# Sequence changes in a minibinder against a Peptidase M23 protein from Bacteroidota

The target is a Peptidase M23 protein from Bacteroidota, and the chain modeled here may be only one domain of it.

Target sequence: MKNTYTKLLALSVFSATAFIACDSPAKKVEHATENLSEAKAELSQAQKDSVLDYETFKNESELRIAKNEEFIMAYKERMKKTKKELKEADQKMVDELEQKNINMRKKIEEFRTDGKDKWVDFKIEFNHDMDELGSAIKDLTVKNTH

Starting binder, 75 residues: NEEIRRQIRRLRRKLRRQIQELSDLEEELEEVEAEGDPDNAALIAAMRRRVALLERNIAHIAARIIALEVELAQQ

Folding the sequences together gives this model.
Amino acid sequence: MKNTYTKLLALSVFSATAFIACDSPAKKVEHATENLSEAKAELSQAQKDSVLDYETFKNESELRIAKNEEFIMAYKERMKKTKKELKEADQKMVDELEQKNINMRKKIEEFRTDGKDKWVDFKIEFNHDMDELGSAIKDLTVKNTH
Amino acid sequence: NEEIRRQIRRLRRKLRRQIQELSDLEEELEEVEAEGDPDNAALIAAMRRRVALLERNIAHIAARIIALEVELAQQ
């Protein structure tokens, strides 16, 4: 049900460039009220672009983190189903990668700065760390499963 | 106006990719759920979290495209 609604919403954007909202009168008043309360705290265009950039980066990063979690959980379930016991070193490696993934989520959630240079540096370092983490997780799954 | 059109094109490509990713993930989730193995509970939960994130992101991208199309029409 929810997945069908999401796909229908996305398809209507592709099929029709104008979204037609046949909202009830109460919802139209709610939308207008929300617009008035937000619109008068106007941001410069550069500030608006910076907010969109952060949200885009955060959303993409959260997806990468969620995919890493899935790889880790799939690996754990495969080892459990094959009754293959992990050695202590392998268990420590799994735990370290899982904790690093959690720490990356905390980093993006906790990032606070309005300095453009610090934001660019953060993105570069964060992407580099995410790439290394993703590679280490893939090495874990390939190295241990053949 | 040309910058706005470029943003719309980039967002539409991203939207298409995430819709495909969501469709693939839902198919994988159905297969895992059909096994009926209680040992898959943690994996299923992780897959459902990514489904929810994709649905949220798709809705946000669609809303951004609509907002940009309205802005373009007002030029």

The site is a long helical face of the target running from Leu52 to Lys81. It is crowded with charge, with acidic Glu60, Glu62, Glu69, Glu70 and Glu77 interspersed with basic Lys67, Lys80 and Lys81. Between them lie smaller nonpolar patches at Leu63, Ala66, Met73 and Ala74. The binder is a pair of helices joined by a short loop, and its second helix supplies most of the contacts to this face. In the starting model, the binder also touches the target's N-terminal stretch, around Lys2 to Thr17.

All structures here are computed models, and every statement about binding is a prediction drawn from them, not a measurement. Each mutant is compared with the baseline, the best design so far, and replaces it only if it is predicted to bind better.

## 1. Mutant A46N

The change A46N is predicted to impair binding. Ala46 sits on the binder's second helix, where its small side chain rests against Glu70 and Met73 of the target. With Asn46 the model no longer settles on a reliable placement, so its new contacts cannot be read. A likely reason is that a bulkier, polar amide suits the space beside Met73 less well than a methyl group does.

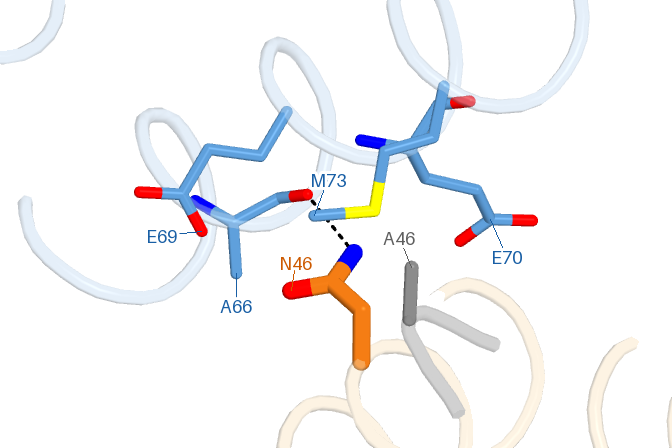
Close-up of A46N with target residues Ala66, Glu69, Glu70 and Met73; the old side chain is gray, the new one orange and the target blue. In every panel, a dashed line is a polar contact in that particular model; some don't hold up in repeat predictions, and the text doesn't count them.

## 2. Mutant L53K

L53K brings a large predicted loss. Leu53, on the second helix, only grazes target residues Glu62, Leu63 and Ala66 in the baseline. The lysine has an acidic neighbor in Glu62, yet the mutant has no dependable modeled pose. The cost probably comes from putting a charge where a nonpolar side chain faces Leu63 and Ala66.

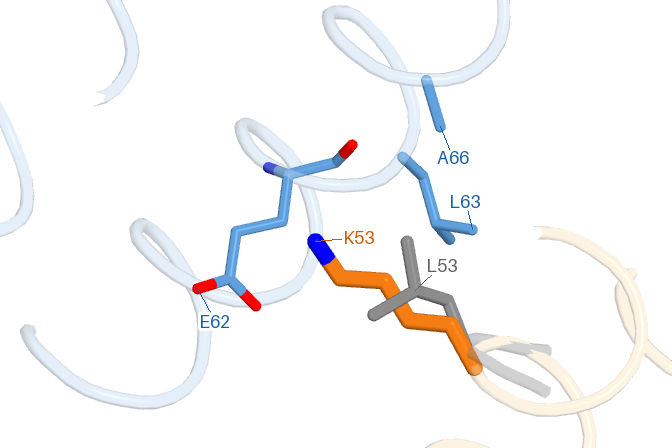
Close-up of L53K, laid onto the earlier design's pose, with target residues Glu62, Leu63 and Ala66.

## 3. Mutant R12V

With R12V, predicted binding is essentially unchanged. Arg12 on the first helix lies against the target's Phe14, and Val12 does the same. The pose shifts slightly: binder Leu43 now reaches Met73 and Leu53 touches Glu62, while Gln18 gives up its hydrogen bond to Glu60. Valine's nonpolar surface plausibly suits an aromatic ring about as well as the longer arginine does.

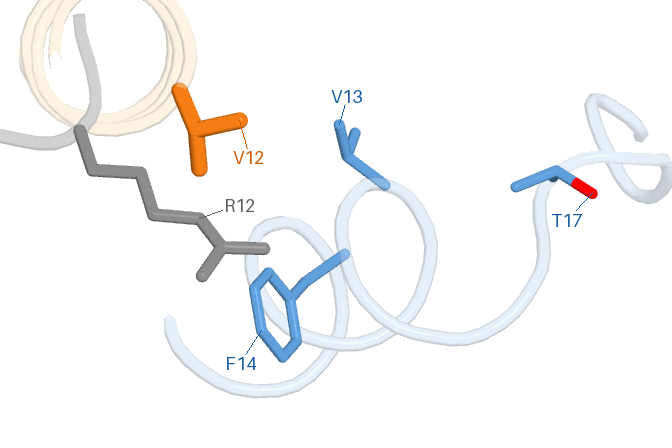
Close-up of R12V with target residues Val13, Phe14 and Thr17.

## 4. Mutant D39Y, E55L, R64E

This mutant combines three changes on the second helix, D39Y, E55L and R64E, and is predicted to bind less well than the baseline. Before the changes, Asp39 lies at the edge of Glu77 and Lys80, Glu55 rests on Lys2 and Thr6, and Arg64 covers Leu52 and hydrogen-bonds to Thr56, all on the target. None of the new side chains has a trustworthy position in the model. The loss therefore belongs to the trio, and no single change can be blamed.

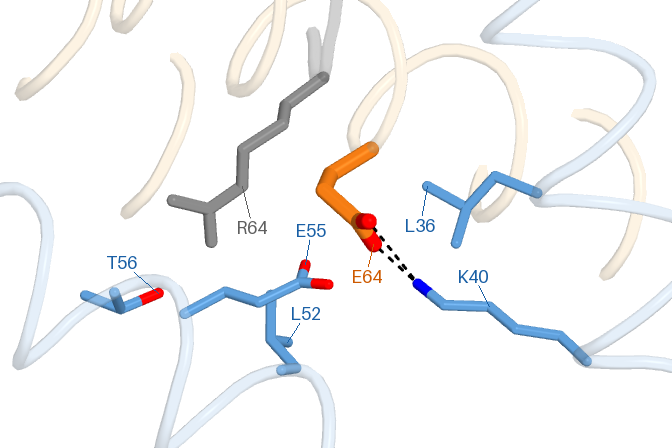
Close-up of R64E with target residues Leu36, Lys40, Leu52, Glu55 and Thr56.

## 5. Mutant E26I

E26I leaves the prediction about where it was. Glu26, on the first helix, forms a salt bridge with the target's Lys7 and a hydrogen bond to Asn3. Ile26 can make neither, and it keeps no lasting contact with the target. The pose moves, and binder Leu43 gains contact with Met73. The polar contacts to the target's N-terminal stretch thus appear to add little to predicted binding.

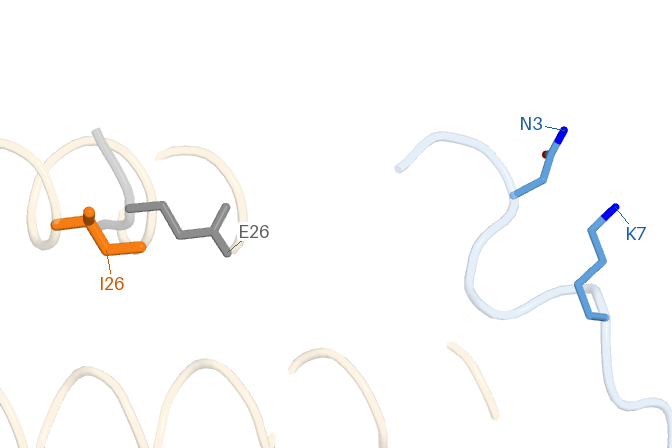
Close-up of E26I with target residues Asn3 and Lys7.

## 6. Mutant E55D

E55D makes no real difference to predicted binding. Glu55 on the second helix touches Lys2 and Thr6 of the target. Aspartate keeps the negative charge but is shorter, which may be why it loses those contacts. As the pose shifts, binder residues Lys14, Leu43 and Leu53 pick up contacts with Glu60, Met73 and Glu62, respectively, which may offset the loss.

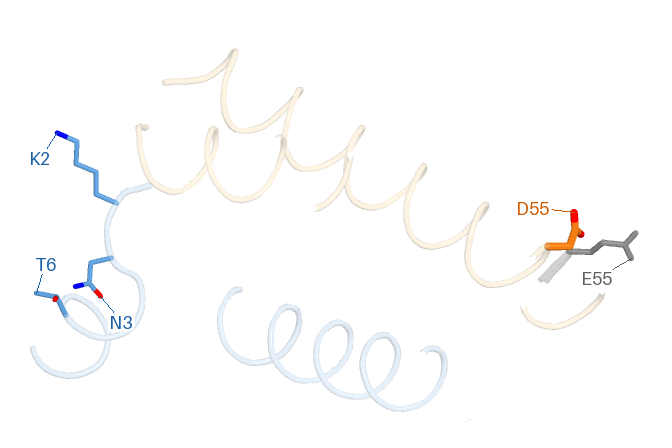
Close-up of E55D with target residues Lys2, Asn3 and Thr6.

## 7. Mutant N40I

For N40I, the predicted affinity stays level with the baseline. Asn40 stands near the start of the second helix and hydrogen-bonds to the target's Lys81. Ile40 cannot do so and instead lies along Glu77. Elsewhere, binder Leu43 reaches Met73, while Gln18 loses its hydrogen bond to Glu60. The position seems to accept a nonpolar side chain in exchange for a polar one.

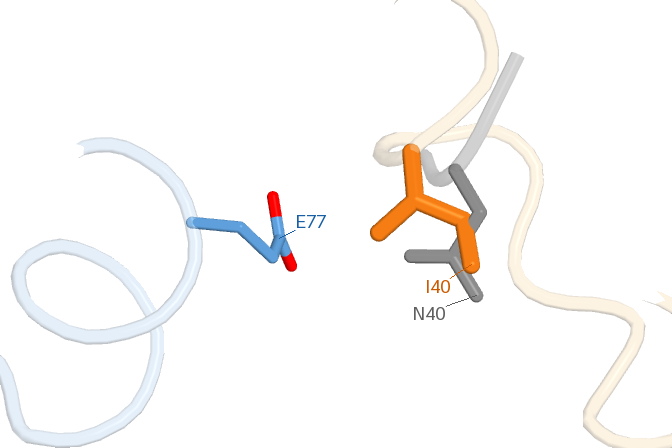
Close-up of N40I, with the old binder laid onto the new pose, and target residue Glu77.

## 8. Mutant A46G, L53F, I66F

Here A46G, L53F and I66F are made together on the second helix, and the result is a large predicted loss. In the baseline, Ala46 rests on the target's Glu70 and Met73, Leu53 skims Glu62, Leu63 and Ala66, and Ile66 touches Val13. The model gives no reliable placement for any of the three replacements. Two of them are much larger aromatic side chains that may not fit the existing packing, but the mutant does not separate their effects from that of the glycine.

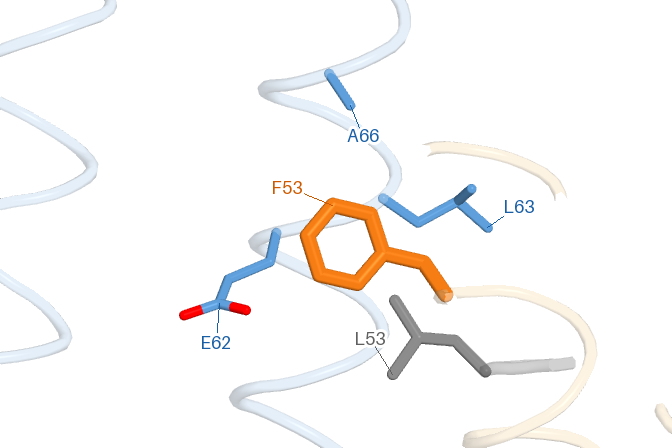
Close-up of L53F with target residues Glu62, Leu63 and Ala66.

## 9. Mutant R49E, R50E, E69R

The three changes R49E, R50E and E69R reverse charges along the second helix, and together they are predicted to weaken binding greatly. Arg49 and Arg50 pair with the target's Glu69 and Glu70, and Arg50 also covers Ala66 and Lys67. Binder Glu69 sits farther along, against Thr17. The mutant's pose is uncertain. Two new glutamates facing an acidic part of the target would be expected to repel it, although the share owed to each change remains unknown.

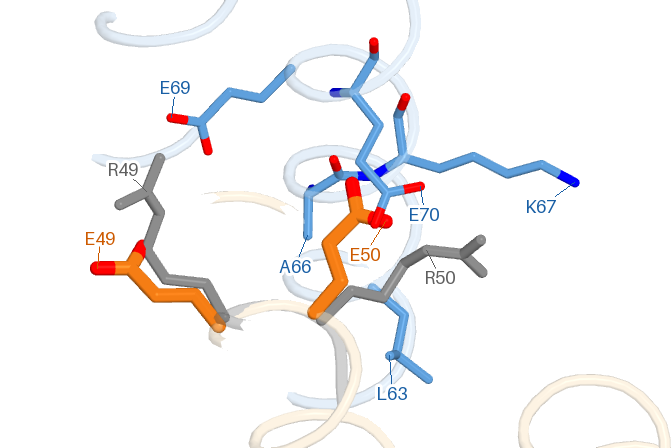
Close-up of R50E and R49E, laid onto the earlier design's pose, with target residues Leu63, Ala66, Lys67, Glu69 and Glu70.

## 10. Mutant L43P

L43P results in a large predicted loss. Leu43 lies in the first half of the second helix and packs against the target's Ala74. Once it is proline, the modeled complex is no longer dependable. Proline disrupts helices, so the damage probably reaches beyond this one contact to the helix that carries most of the interface.

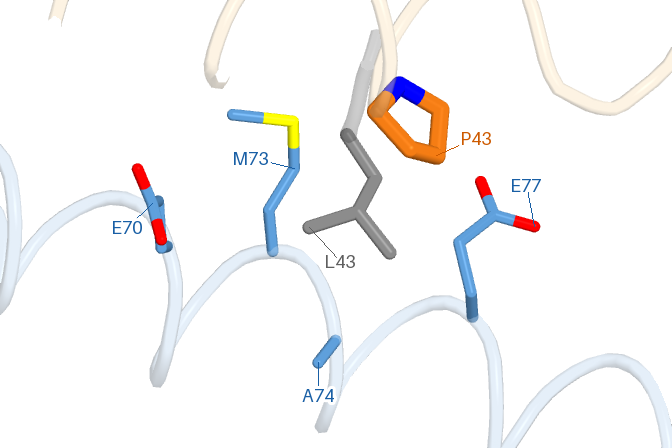
Close-up of L43P with target residues Glu70, Met73, Ala74 and Glu77.

## 11. Mutant L43I

L43I, a much milder change at the same position, is still predicted to impair binding. Ile43 rests on the target's Glu70 instead of Ala74. Binder Lys14 gains contact with Glu60, while Gln18 loses its hydrogen bond to that residue. Isoleucine is as nonpolar as leucine but differently branched, and that difference in shape may be enough to cost it the nonpolar contact with Ala74.

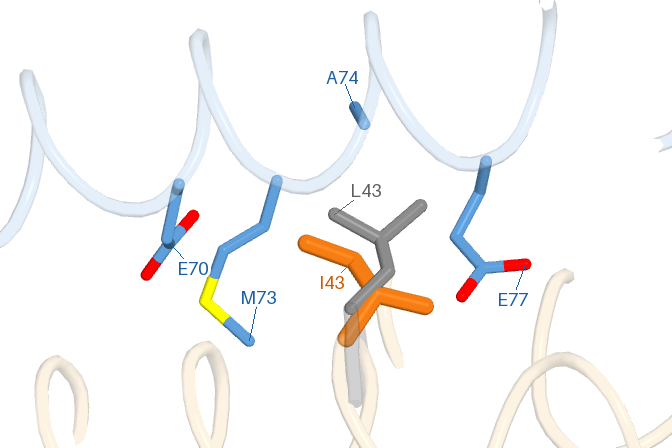
Close-up of L43I with target residues Glu70, Met73, Ala74 and Glu77.

## 12. Mutant D39K

Changing D39K gives a predicted loss. Asp39, at the start of the second helix, makes only slight contact with target residues Glu77 and Lys80. Lys39 stays just as peripheral, now brushing Lys81 as well. A positive charge beside two target lysines is probably unwelcome, whereas aspartate carries the opposite charge.

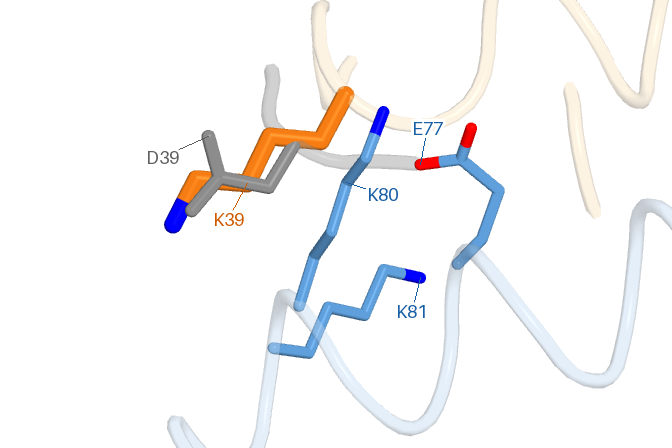
Close-up of D39K with target residues Glu77, Lys80 and Lys81.

## 13. Mutant R50Q

R50Q is predicted to impair binding severely. Arg50 is central to the second helix's contact surface, where it covers the target's Ala66 and Lys67 and forms a salt bridge with Glu70. The model cannot place Gln50 with any confidence. Glutamine offers neither a charge to pair with Glu70 nor a fully nonpolar surface to lay over Ala66, which may explain the drop.

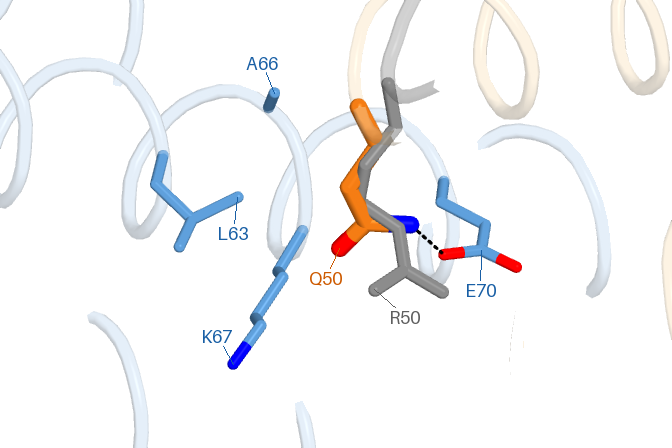
Close-up of R50Q with target residues Leu63, Ala66, Lys67 and Glu70.

## 14. Mutant D39G, L43V, A62M

The second-helix changes D39G, L43V and A62M, made together, are predicted to bind worse than the baseline. Gly39 still grazes the target's Glu77 but no longer Lys80. Val43 keeps Ala74 and adds Met73. Ala62 skims Val13, whereas Met62 finds no stable partner. The pose shifts, with several contacts gained around Glu60, Glu62 and Leu63 and the hydrogen bond from binder Gln18 to Glu60 lost. These contacts do not explain the loss, and it cannot be assigned to one change.

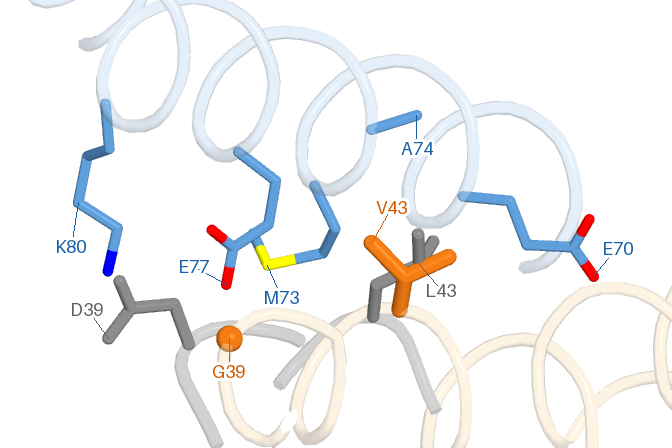
Close-up of L43V and D39G with target residues Glu70, Met73, Ala74, Glu77 and Lys80.

## 15. Mutant K14Q, R16I, E69I

K14Q and R16I on the first helix join E69I on the second, and the combination gives a predicted loss. Lys14 forms a salt bridge with the target's Glu60, Arg16 lies against Phe14, and binder Glu69 touches Thr17. The new side chains have no reliable modeled positions. Losing the charge that pairs with Glu60 may contribute, but the other two changes could matter as much.

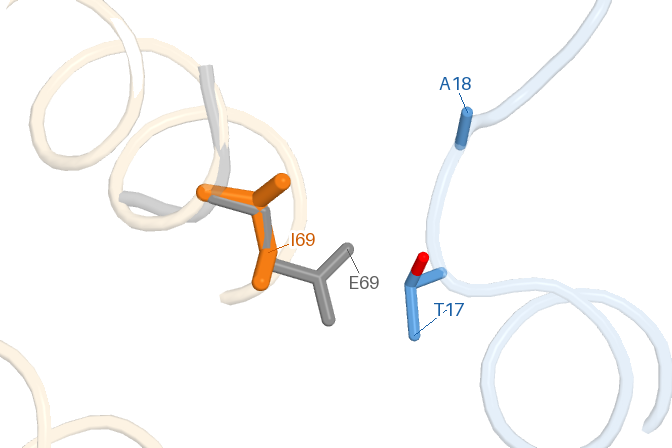
Close-up of E69I, laid onto the earlier design's pose, with target residues Thr17 and Ala18.

## 16. Mutant N40R

N40R leads to a large predicted loss. The baseline's Asn40 hydrogen-bonds to the target's Lys81, and no confident arrangement emerges for Arg40. The likely problem is repulsion between the new positive charge and Lys81, which the uncharged isoleucine tried earlier would not cause.

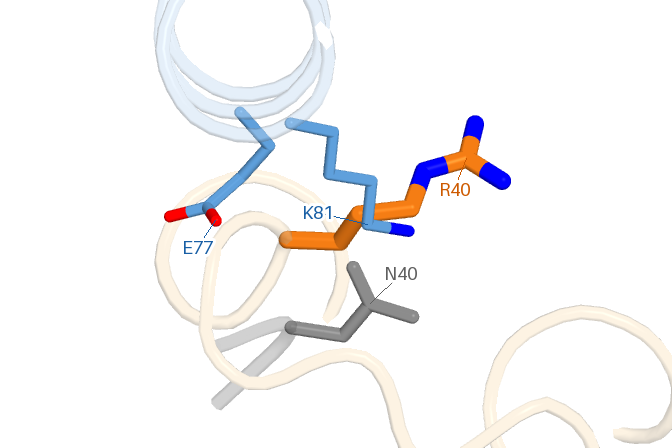
Close-up of N40R, laid onto the earlier design's pose, with target residues Glu77 and Lys81.

## 17. Mutant E3A, L15R, A42G

This mutant carries E3A and L15R on the first helix and A42G on the second, and it is predicted to improve binding. It becomes the new baseline. Neither Glu3 nor Ala3 has a lasting contact with the target. Leu15 rests on the target's Ala10, a contact Arg15 gives up, and position 42 grazes Met73 and Glu77 both before and after. The pose shifts, and the salt bridge from binder Arg56 to Glu62 is lost. The listed contacts do not account for the gain, which belongs to the three changes jointly.

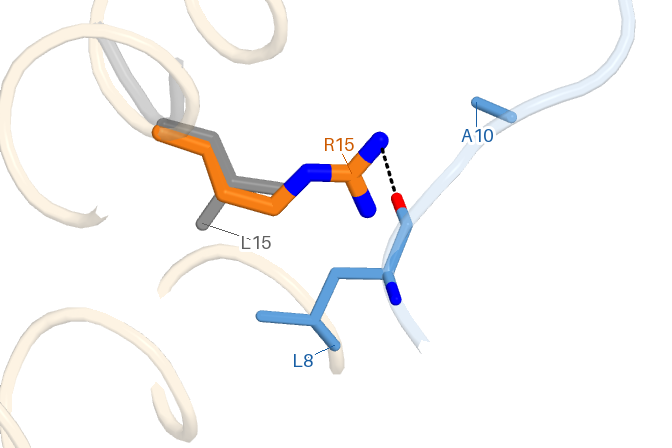
Close-up of L15R, with the old binder laid onto the new pose, and target residues Leu8 and Ala10.

## 18. Mutant R50L

Added to the new baseline, R50L gives a large predicted gain and is carried forward in turn. Arg50 has its salt bridge with the target's Glu70, but it also lies close to the like-charged Lys67. Leu50 gives up the salt bridge and rests on Ala66, Lys67 and Glu70. In the shifted pose, binder Leu43 reaches Glu77 and Ala46 touches Glu69 and Met73, while Met47 and Asn57 lose contacts with Glu70 and Asn59. The benefit may come from a nonpolar side chain that covers Ala66 without bringing a positive charge near Lys67.

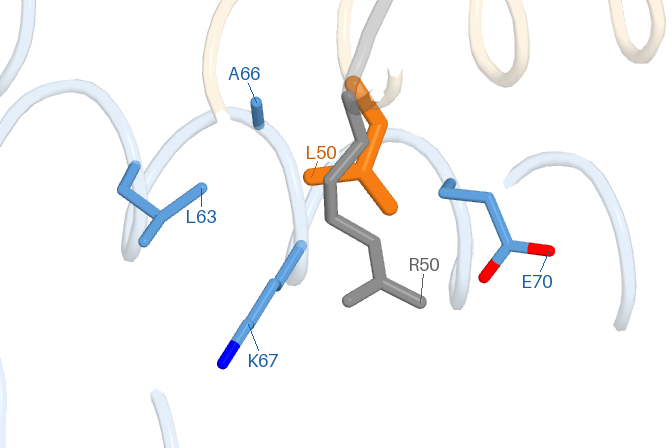
Close-up of R50L with target residues Leu63, Ala66, Lys67 and Glu70.

## 19. Mutant N40S

N40S is predicted to bind about as well as the baseline, which therefore stays in place. In this pose Asn40 lies against the target's Glu77, and Ser40 hydrogen-bonds to the same residue. Both side chains are small, polar and uncharged, which fits the lack of any clear change.

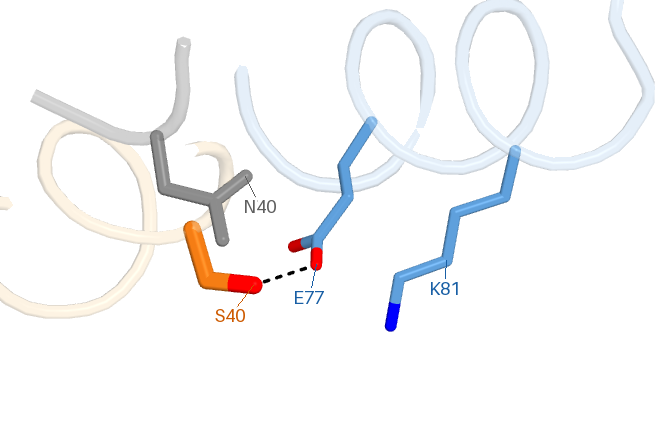
Close-up of N40S with target residues Glu77 and Lys81.

## The best design

The best design is the R50L mutant, which carries E3A, L15R, A42G and R50L relative to the start. Over the starting design it shows a large predicted gain, and its interface is modeled with confidence.

Final binder: NEAIRRQIRRLRRKRRRQIQELSDLEEELEEVEAEGDPDNAGLIAAMRRLVALLERNIAHIAARIIALEVELAQQ

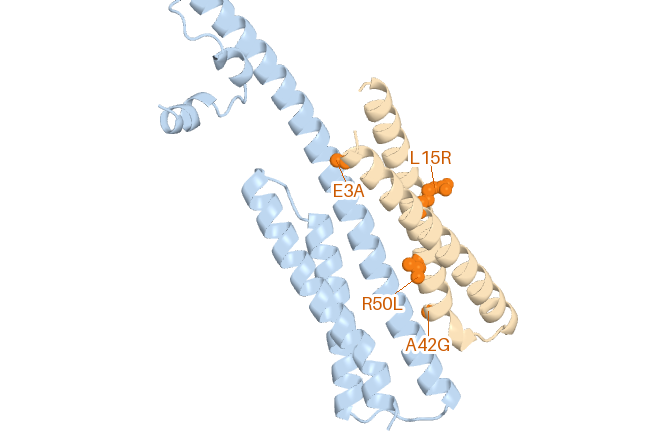
The whole final complex, with the target in pale blue, the binder in pale orange and the side chains that differ from the start as orange spheres.

## What this target wants from a binder

The predictions favor a second helix that lays a nonpolar strip along the target and surrounds it with matched charges. Position 50 is the clearest case. Leucine over Ala66, Lys67 and Glu70 is best, arginine is workable, and glutamine is poor. Glutamate also appears in a losing mutant, though only alongside other charge reversals.

Position 43 favors leucine, which in the final model touches Met73, Ala74 and Glu77. Isoleucine is worse and proline much worse, while valine has been tried only in a losing combination. Position 46 favors a small alanine near Glu69 and Met73 over asparagine. At position 53, leucine is much preferred to lysine. Leu54, never varied, rests on Leu63 in the final model.

Around this strip, the charges of the binder should oppose those of the target. In the final model Lys14 pairs with Glu60, Arg49 with Glu69, Arg56 with Glu62, Glu21 with Lys67 and Glu35 with Lys81. The support for these pairs is mostly structural, since Lys14 and Arg49 are changed only within combinations and the others not at all. Asn57, His60 and Arg64 add contacts around Glu60, Leu63, Thr56 and Leu52.

The main thing to avoid is extra positive charge near Lys80 and Lys81: lysine at position 39 and arginine at position 40 both lose. Position 40 otherwise tolerates asparagine, serine or isoleucine. Contacts with the target's N-terminal stretch appear less important, as single changes at positions 12, 26 and 55 leave the prediction about level. The gain from E3A, L15R and A42G is best treated as a property of the set until each change is tested alone.